Mutating a minibinder against shikimate kinase

The binder, a 79-residue protein with three helices, covers a surface of helices and loops on shikimate kinase from Lachnospiraceae, where hydrophobic side chains lie among charged ones. All structures and binding effects described here are computed, and none is measured.

Target sequence: MSKVNRHIYLIGFMGCGKTSVSIAMNQLYGKNIVEVDDRIIAKEGRSINQIFAESGENYFRDLETEMLKELADEDNIIVSCGGGMVLREENRRLMKENGVIIWLDATPETILDRVKDDDSRPNLKGKKNVKDIKALKNKRADAYAEAADIKVDTDGKTIREVAKEIYESVNRTR

Starting binder: MKIKFNKKQKKELKNIAKLLEMIIEPAGDFFPDFLKEMKELKKIAEEFLKEGEAEEKDYKELVKDANSIINEEMKAFFL

Predicted starting complex, target first:
């Protein structure tokens, strides 16, 4: 109709709930999901860490851009984006041309709480604090703000409430 | 028991050293308390590569400890 957008792109800092929310949207509304990192791993036959170590950061960023181009041919999917995907302007343009960009946000306090339960990293738990999380978030804040069509705060909400808010927000902009 | 590293193990050690090198610079700005540990793990990986062998338990412990830090810090700084 008047809207060209087809996909819902979930962006946000680590701990914001992109994967959980995308699963909930599939369960509630039948939207097919693409996890970009998983698709890259499958296509390359290597882990993300191997790609970075062996081929470098720019190579990985090019794979992200190529994935966005490939996904443009898909039909009305949820795209769970890596946190760094919005840093490249071409990626933001591709996303805006092909869908609606949803920024899932959480306070540094909420992020710290969500990451603290992993016992495999005791040194990390004792050394990360709200100030450090805030600094990392601030490093990317301008890029997320520039990219986002809609910002959704996740603090104090269930995954299903967030998924419903996204779906309703996107349908209002039809 | 000492093991001589095969091609796959040498590649793993090289990747560990490279990824830690990539993380150390930004980690110093945000998580300085980890800096010493990351530098030590990187040094151990480089020493294993130079020697071509190590106790199997020490190799497994290095890989486990280094990959745990790498997985988290890659998410924080690059992913």
């Amino acid at each position: 109709m008047s809207k060209v957008n087809r996909h819902i792109y979930l962006i946000g800092f680590m701990g914001c709930g992109k994967t959980s929310v995308s699963i909930a949207m599939n369960q509630l509304y039948g939207k097919n999901i693409v996890e970009v990192d998983d698709r890259i791993i499958a296509k390359e036959g290597r882990s993300i860490n191997q790609i970075f170590a062996e081929s470098g950061e720019n190579y990985f960023r090019d794979l992200e851009t190529e994935m966005l181009k490939e996904l443009a041919d898909e039909d009305n999917i949820i795209v769970s984006c890596g946190g760094g995907m919005v840093l490249r302007e071409e990626n933001r343009r591709l996303m805006k041309e092909n869908g609606v960009i949803i920024w899932l946000d959480a306070t540094p306090e909420t992020i710290l709480d969500r990451v603290k339960d992993d016992d495999s990293r005791p040194n990390l738990k004792g050394k990360k604090n709200v100030k450090d999380i805030k600094a990392l978030k601030n490093k990317r804040a301008d890029a997320y703000a520039e990219a986002a069509d809609i910002k959704v705060d996740t603090d104090g909400k269930t995954i299903r409430e967030v998924a419903k808010e996204i779906y309703e927000s996107v349908n209002r902009t039809r | 028991m000492k093991i001589k590293f095969n091609k796959k193990q040498k590649k793993e050690l090289k990747n560990i050293a490279k990824l830690l090198e990539m993380i150390i610079e930004p980690a110093g700005d945000f998580f300085p308390d980890f800096l010493k540990e990351m530098k030590e793990l990187k040094k151990i990986a480089e020493e294993f590569l130079k020697e071509g062998e190590a106790e199997e338990k020490d190799y497994k412990e290095l890989v486990k400890d280094a990959n745990s830090i790498i997985n988290e810090e890659m998410k924080a700084f690059f992913l």

Each candidate mutates the binder and is compared with the parent sequence, the best design up to that point.

1. The model says K11Y+A76P greatly weakens the interface. In helix 1, Tyr11 trades the lysine's salt bridge to target Glu54 for a hydrogen bond, and binder Asn15 loses its own hydrogen bond there. Pro76 still meets target Met14 and adds Leu136, but proline may distort helix 3. Either mutation could be responsible, and neither is kept.

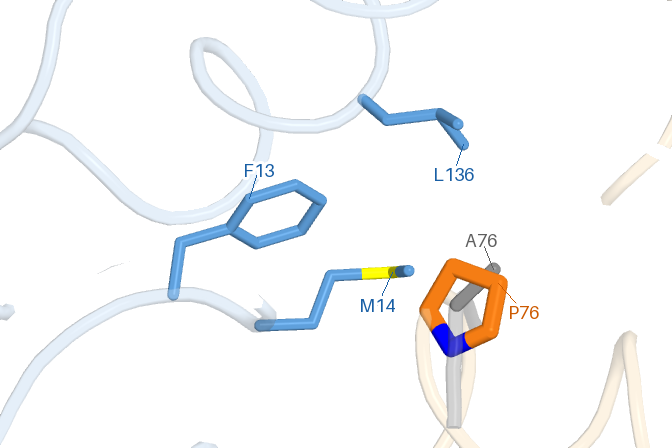
A76P near target Phe13, Met14 and Leu136, with the old side chain gray, the new one orange and target residues blue. Dashes in these pictures mark polar contacts in a single prediction; only those that persist from model to model count as bonds in the text.

2. Consider N15F+F34I+F78R, which is predicted to worsen binding sharply. In the parent sequence, Asn15 hydrogen-bonds to target Glu54, Phe34 lies against target Leu124 and Lys127, and Phe78 rests on target Phe52 and Glu57. The candidate cannot be placed reliably and is dropped. An arginine close to target Arg61 might be repelled, though that is only an inference.

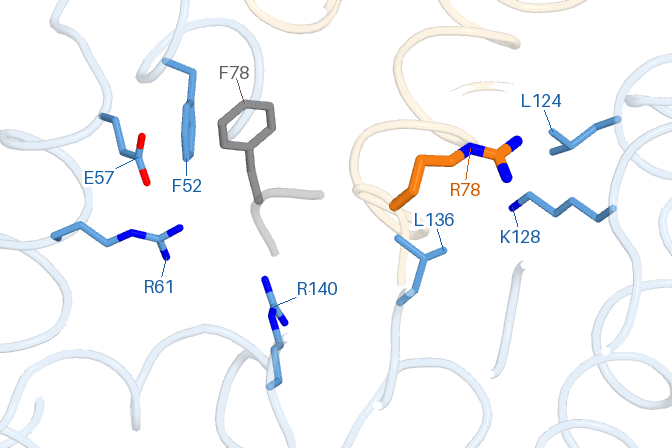
F78R laid onto the parent's pose, with target Phe52, Glu57 and Arg61.

3. From what the model says, F78M likely diminishes binding. At the end of helix 3, methionine keeps the contacts with target Phe52 and Glu57 and the backbone hydrogen bond to Arg61, so the contacts do not explain the loss. A rigid ring may fit here better than a flexible chain. Binder Phe78 stays.

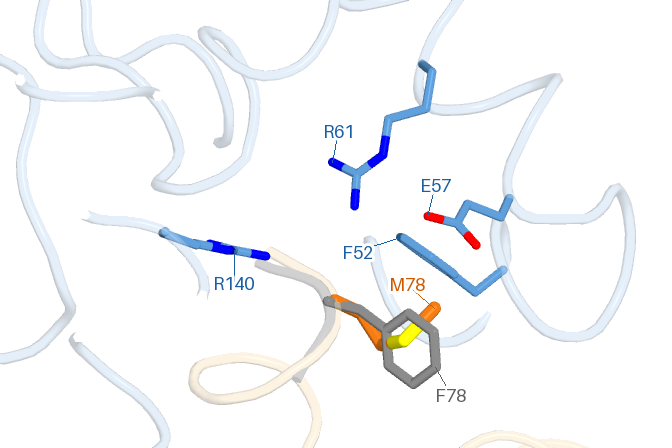
F78M beside target Phe52, Glu57, Arg61 and Arg140.

4. Assuming the binder acquires F30M, the complex is expected to be more stable. This loop position touches target Ala135, Leu136 and Lys139 both before and after, while binder Ala76 gains contact with target Leu136. Methionine's flexibility may let the binder settle more closely against this target helix. F30M enters the parent sequence.

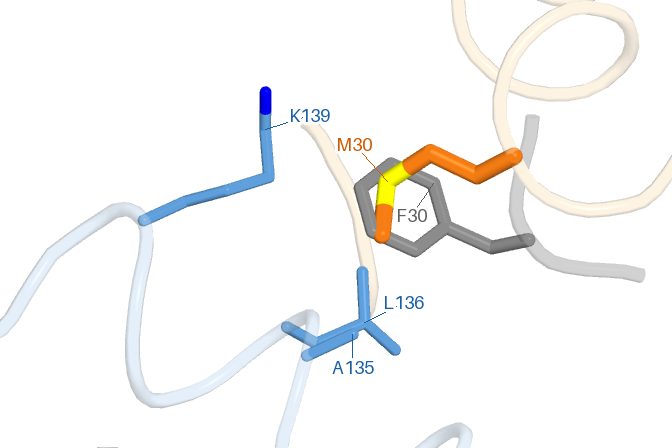
F30M beside target Ala135, Leu136 and Lys139.

5. E72A+L79A is predicted to be highly detrimental to binding relative to the parent sequence. There, Glu72 in helix 3 forms a salt bridge with target Lys128, and the terminal Leu79 nestles among target Ile48, Phe52 and Phe60. No dependable pose emerges for the candidate, but alanine is presumably too small for either role and lacks the charge for the first. Both mutations are discarded.

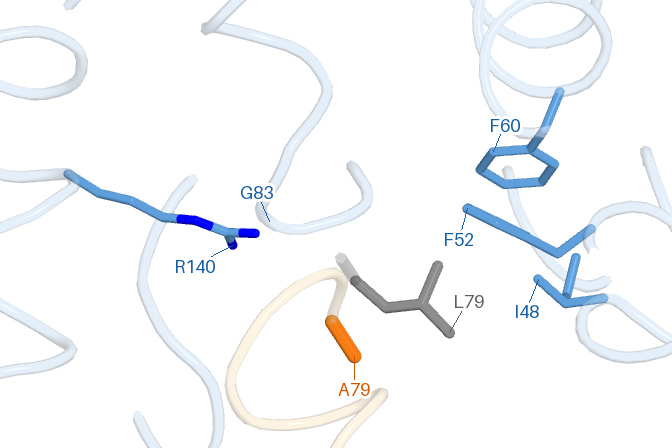
L79A laid onto the parent's pose, with target Ile48, Phe52, Phe60 and Gly83.

6. The model says E72Q weakens the interface. The salt bridge to target Lys128 disappears, and the neutral glutamine only grazes target Met14 and Asp119. Since the side chain hardly changes in size, the charge appears useful in this background. The parent sequence stands.

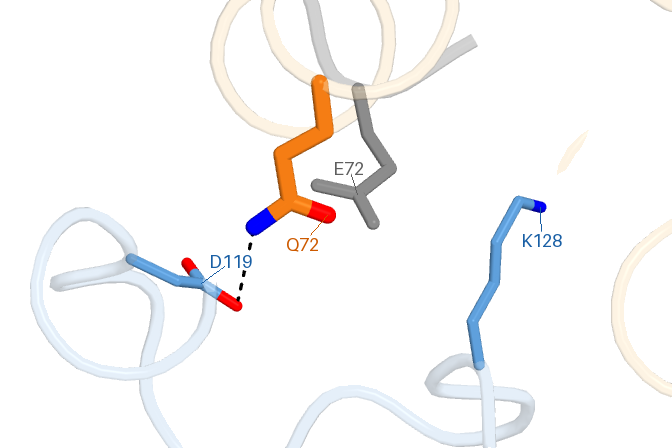
E72Q with target Asp119 and Lys128.

7. Consider M22Q+F78V, which makes modelled binding much worse. Both original side chains lean on target Phe52. Gln22 in helix 1 scarcely reaches it, while Val78 retains it and the backbone bond to target Arg61 but loses Glu57. New hydrogen bonds, including ones to target Lys139 and Arg140, apparently cannot offset thinner hydrophobic cover around Phe52. The candidate is set aside.

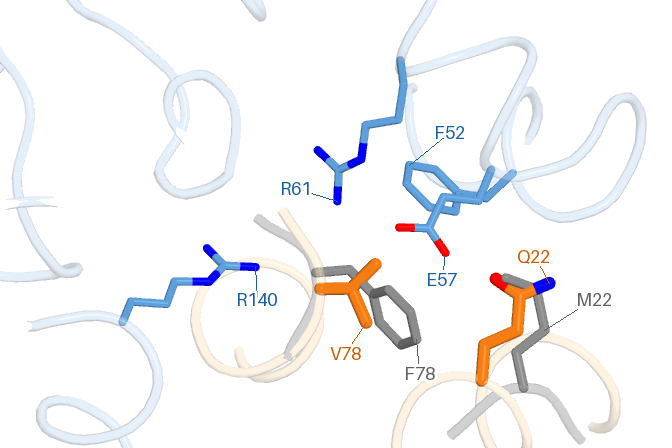
M22Q+F78V with target Phe52, Glu57, Arg61 and Arg140.

8. According to the model, M30S+I70L+L79N likely diminishes binding. Ser30 gives up methionine's hold on target Ala135, Leu136 and Lys139, and position 70 remains marginal beside target Asn49. Asn79 hydrogen-bonds to target Asp37 and Gly83 but leaves Ile48, Phe52 and Phe60. The polar gains seem not to repay the packing lost at the two sites, and nothing carries forward.

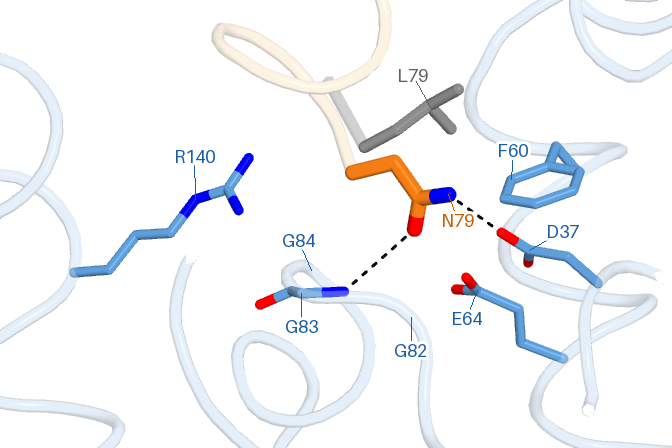
L79N among target Asp37, Phe60, Gly82, Gly83 and Gly84.

9. If the binder acquires L19M+I70T, the complex is predicted to be far less stable. In the parent sequence, Leu19 of helix 1 sits against target Asn49 and Ala53, while Ile70 of helix 3 only brushes that asparagine. The candidate's placement is too uncertain to reveal a cause, although threonine could unsettle the binder's own helix. Neither mutation is kept.

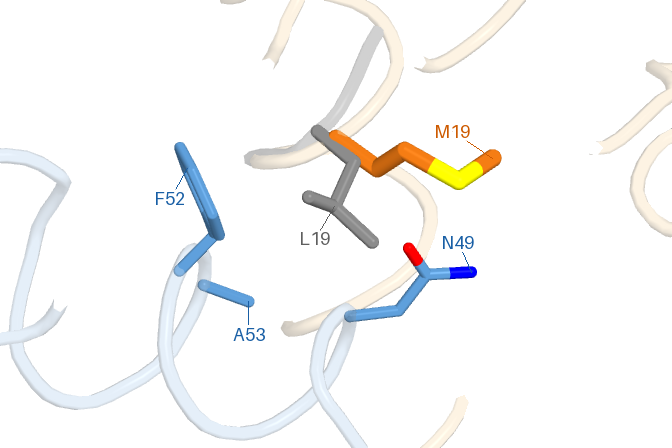
L19M laid onto the parent's pose, with target Asn49, Phe52 and Ala53.

10. Relative to the parent sequence, N71S+M74H is computed to be very detrimental to binding. In helix 3, Asn71 hydrogen-bonds to target Asn49 and Met74 presses against target Phe52. Serine may be too short and histidine too polar for these roles, but there is no trustworthy pose to check. The parent sequence is unchanged.

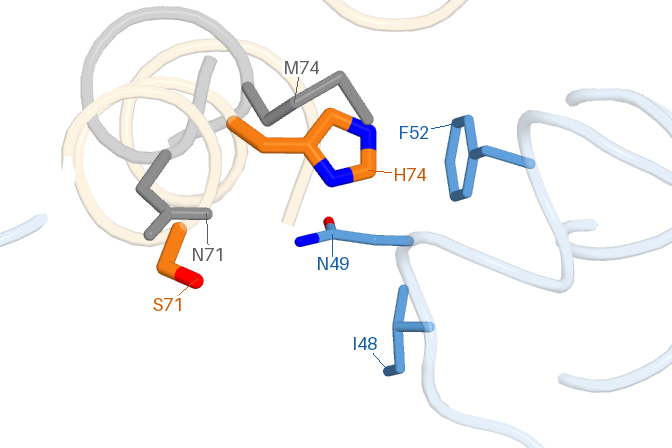
N71S+M74H with target Ile48, Asn49 and Phe52.

11. The model says L19Y+F77W+F78V severely weakens the interface. The parent's Leu19 contacts target Asn49 and Ala53, its Phe77 target Leu136, and its Phe78 target Phe52 and Glu57. Enlarging two side chains while shrinking the third plausibly spoils the fit, though the new contacts cannot be determined. The candidate is dropped.

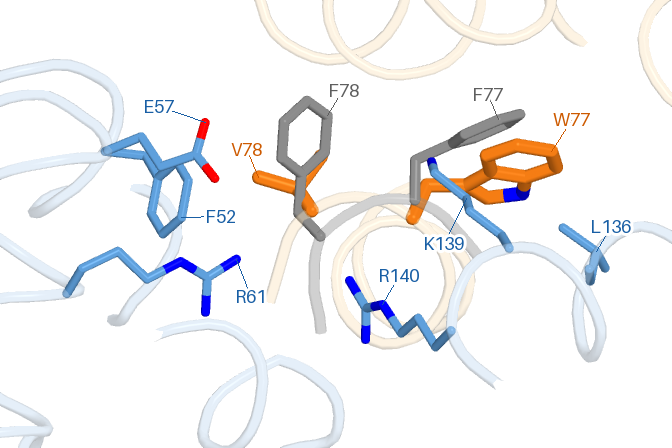
F77W+F78V with target Phe52, Glu57, Leu136 and Arg140.

12. Consider E37L+E72Q+A76L, which is predicted to improve binding. In helix 2, Leu37 exchanges a salt bridge with target Arg121 for packing against Leu124. Gln72 loses the bridge to target Lys128, but hydrogen-bonds to the backbone of Asp118 and touches Asp119. Leu76 reaches target Phe13, Met14 and Lys128, where alanine met Leu136. Binder Phe31 also gains contact with target Ile133 and a backbone hydrogen bond to Asp132. Because E72Q alone is unfavorable, the leucines probably supply the gain or change what suits position 72. All three mutations join the parent sequence.

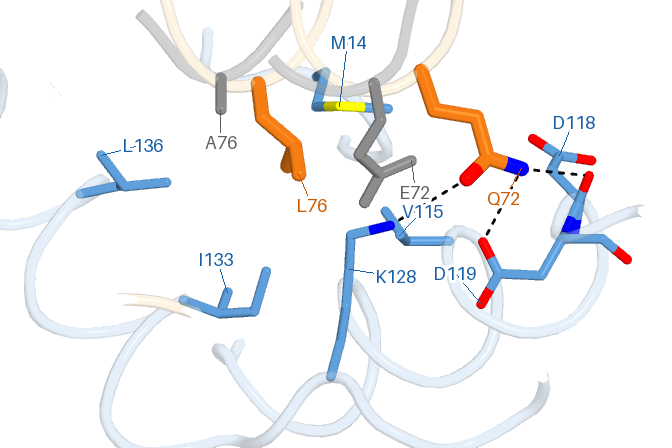
E72Q+A76L with target Met14, Asp118, Asp119, Lys128 and Leu136.

13. From what the model says, K11L+K75I likely diminishes binding by a wide margin. Leu11 loses the salt bridge to target Glu54 and hardly reaches it, whereas position 75 in helix 3 still meets target Met14. Binder Ser68 also loses a hydrogen bond to target Ser120. As in candidate 1, the missing charge at position 11 is a suspect, but neither candidate isolates it. Both lysines stay.

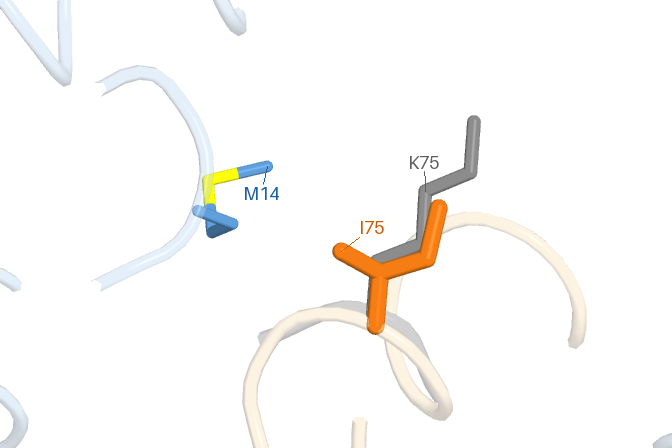
K75I beside target Met14.

14. Assuming the binder acquires F34Q+E73M, the modelled complex becomes more stable. In helix 2, Gln34 rests on target Pro122 in place of Asp119, Leu124, Lys127 and Lys128. In helix 3, Met73 gives up a salt bridge to target Lys128 and only skims Leu124. These direct contacts do not explain the gain. It may come from rearrangement nearby, as binder Phe31 picks up target Leu124 and Asn129, and binder Asp33 meets target Pro122. Both mutations carry forward.

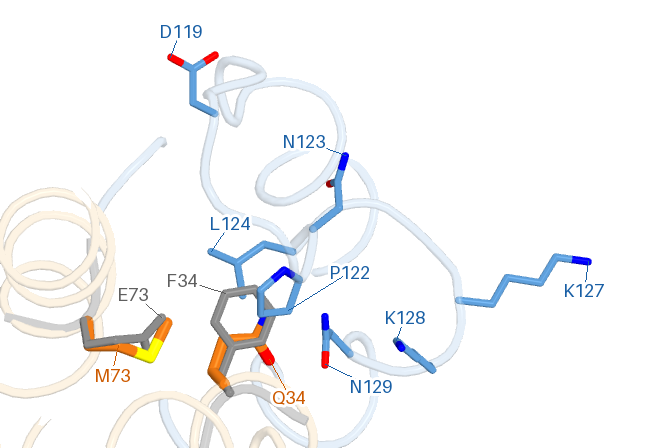
F34Q+E73M with target Asp119, Pro122, Leu124, Lys127 and Lys128.

15. N71H is predicted to be about neutral for binding relative to the parent sequence. His71 loses the hydrogen bond to target Asn49 and makes only glancing contact with Asp118, while binder Leu76 gains target Leu136. The hydrogen bond seems either dispensable or offset by that packing. The parent sequence keeps Asn71.

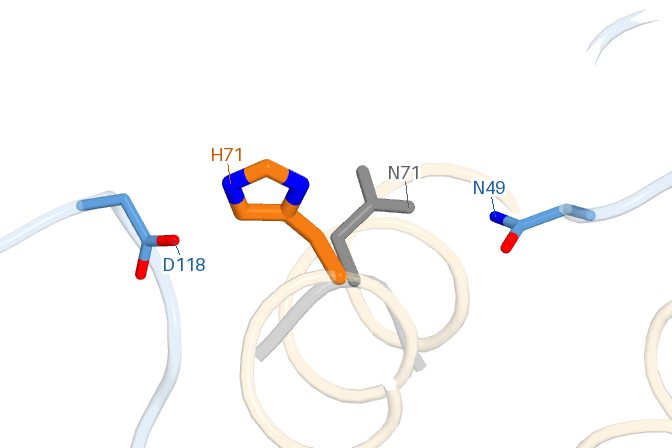
N71H with target Asn49 and Asp118.

The best design is candidate 14, which carries F30M+F34Q+E37L+E72Q+E73M+A76L. It is predicted to bind far better than the starting binder, and its interface is modelled with confidence.

Final binder: MKIKFNKKQKKELKNIAKLLEMIIEPAGDMFPDQLKLMKELKKIAEEFLKEGEAEEKDYKELVKDANSIINQMMKLFFL

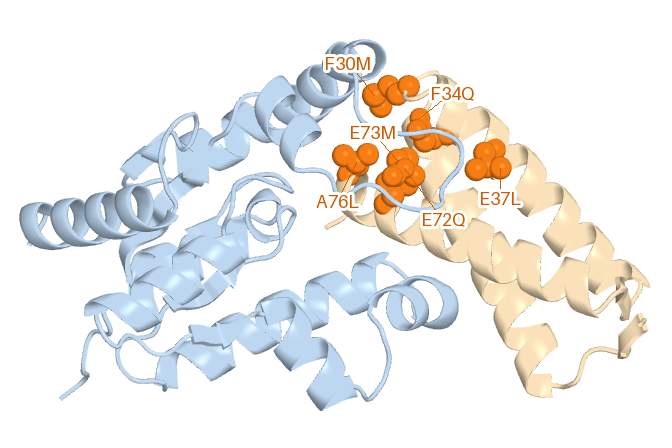
The final complex, with the target pale blue, the binder pale orange and side chains that differ from the start as orange spheres.

The predictions favor hydrophobic cover around target Phe52, supplied by binder Met22, Met74, Phe78 and Leu79, with Leu19 alongside. The evidence is cleanest at position 78, where phenylalanine outperforms methionine. The binder's last two residues also make backbone hydrogen bonds to target Arg61 and Gly83. Across the site, binder Met30, Phe31 and Phe77 gather around target Leu136, with methionine preferred to phenylalanine at position 30. Leucines at binder positions 37 and 76 finish against target Pro122 and against Phe13, Met14 and Leu124, respectively. Like binder Gln34, Gln72 and Met73, they are supported only in combination.

Among polar contacts, the predictions favor keeping binder Lys11 and Asn15 facing target Glu54, while position 71 accepts histidine. They argue against smaller or more polar side chains around target Phe52, against removing the charge at binder position 72 without accompanying changes, and, more tentatively, against proline in helix 3.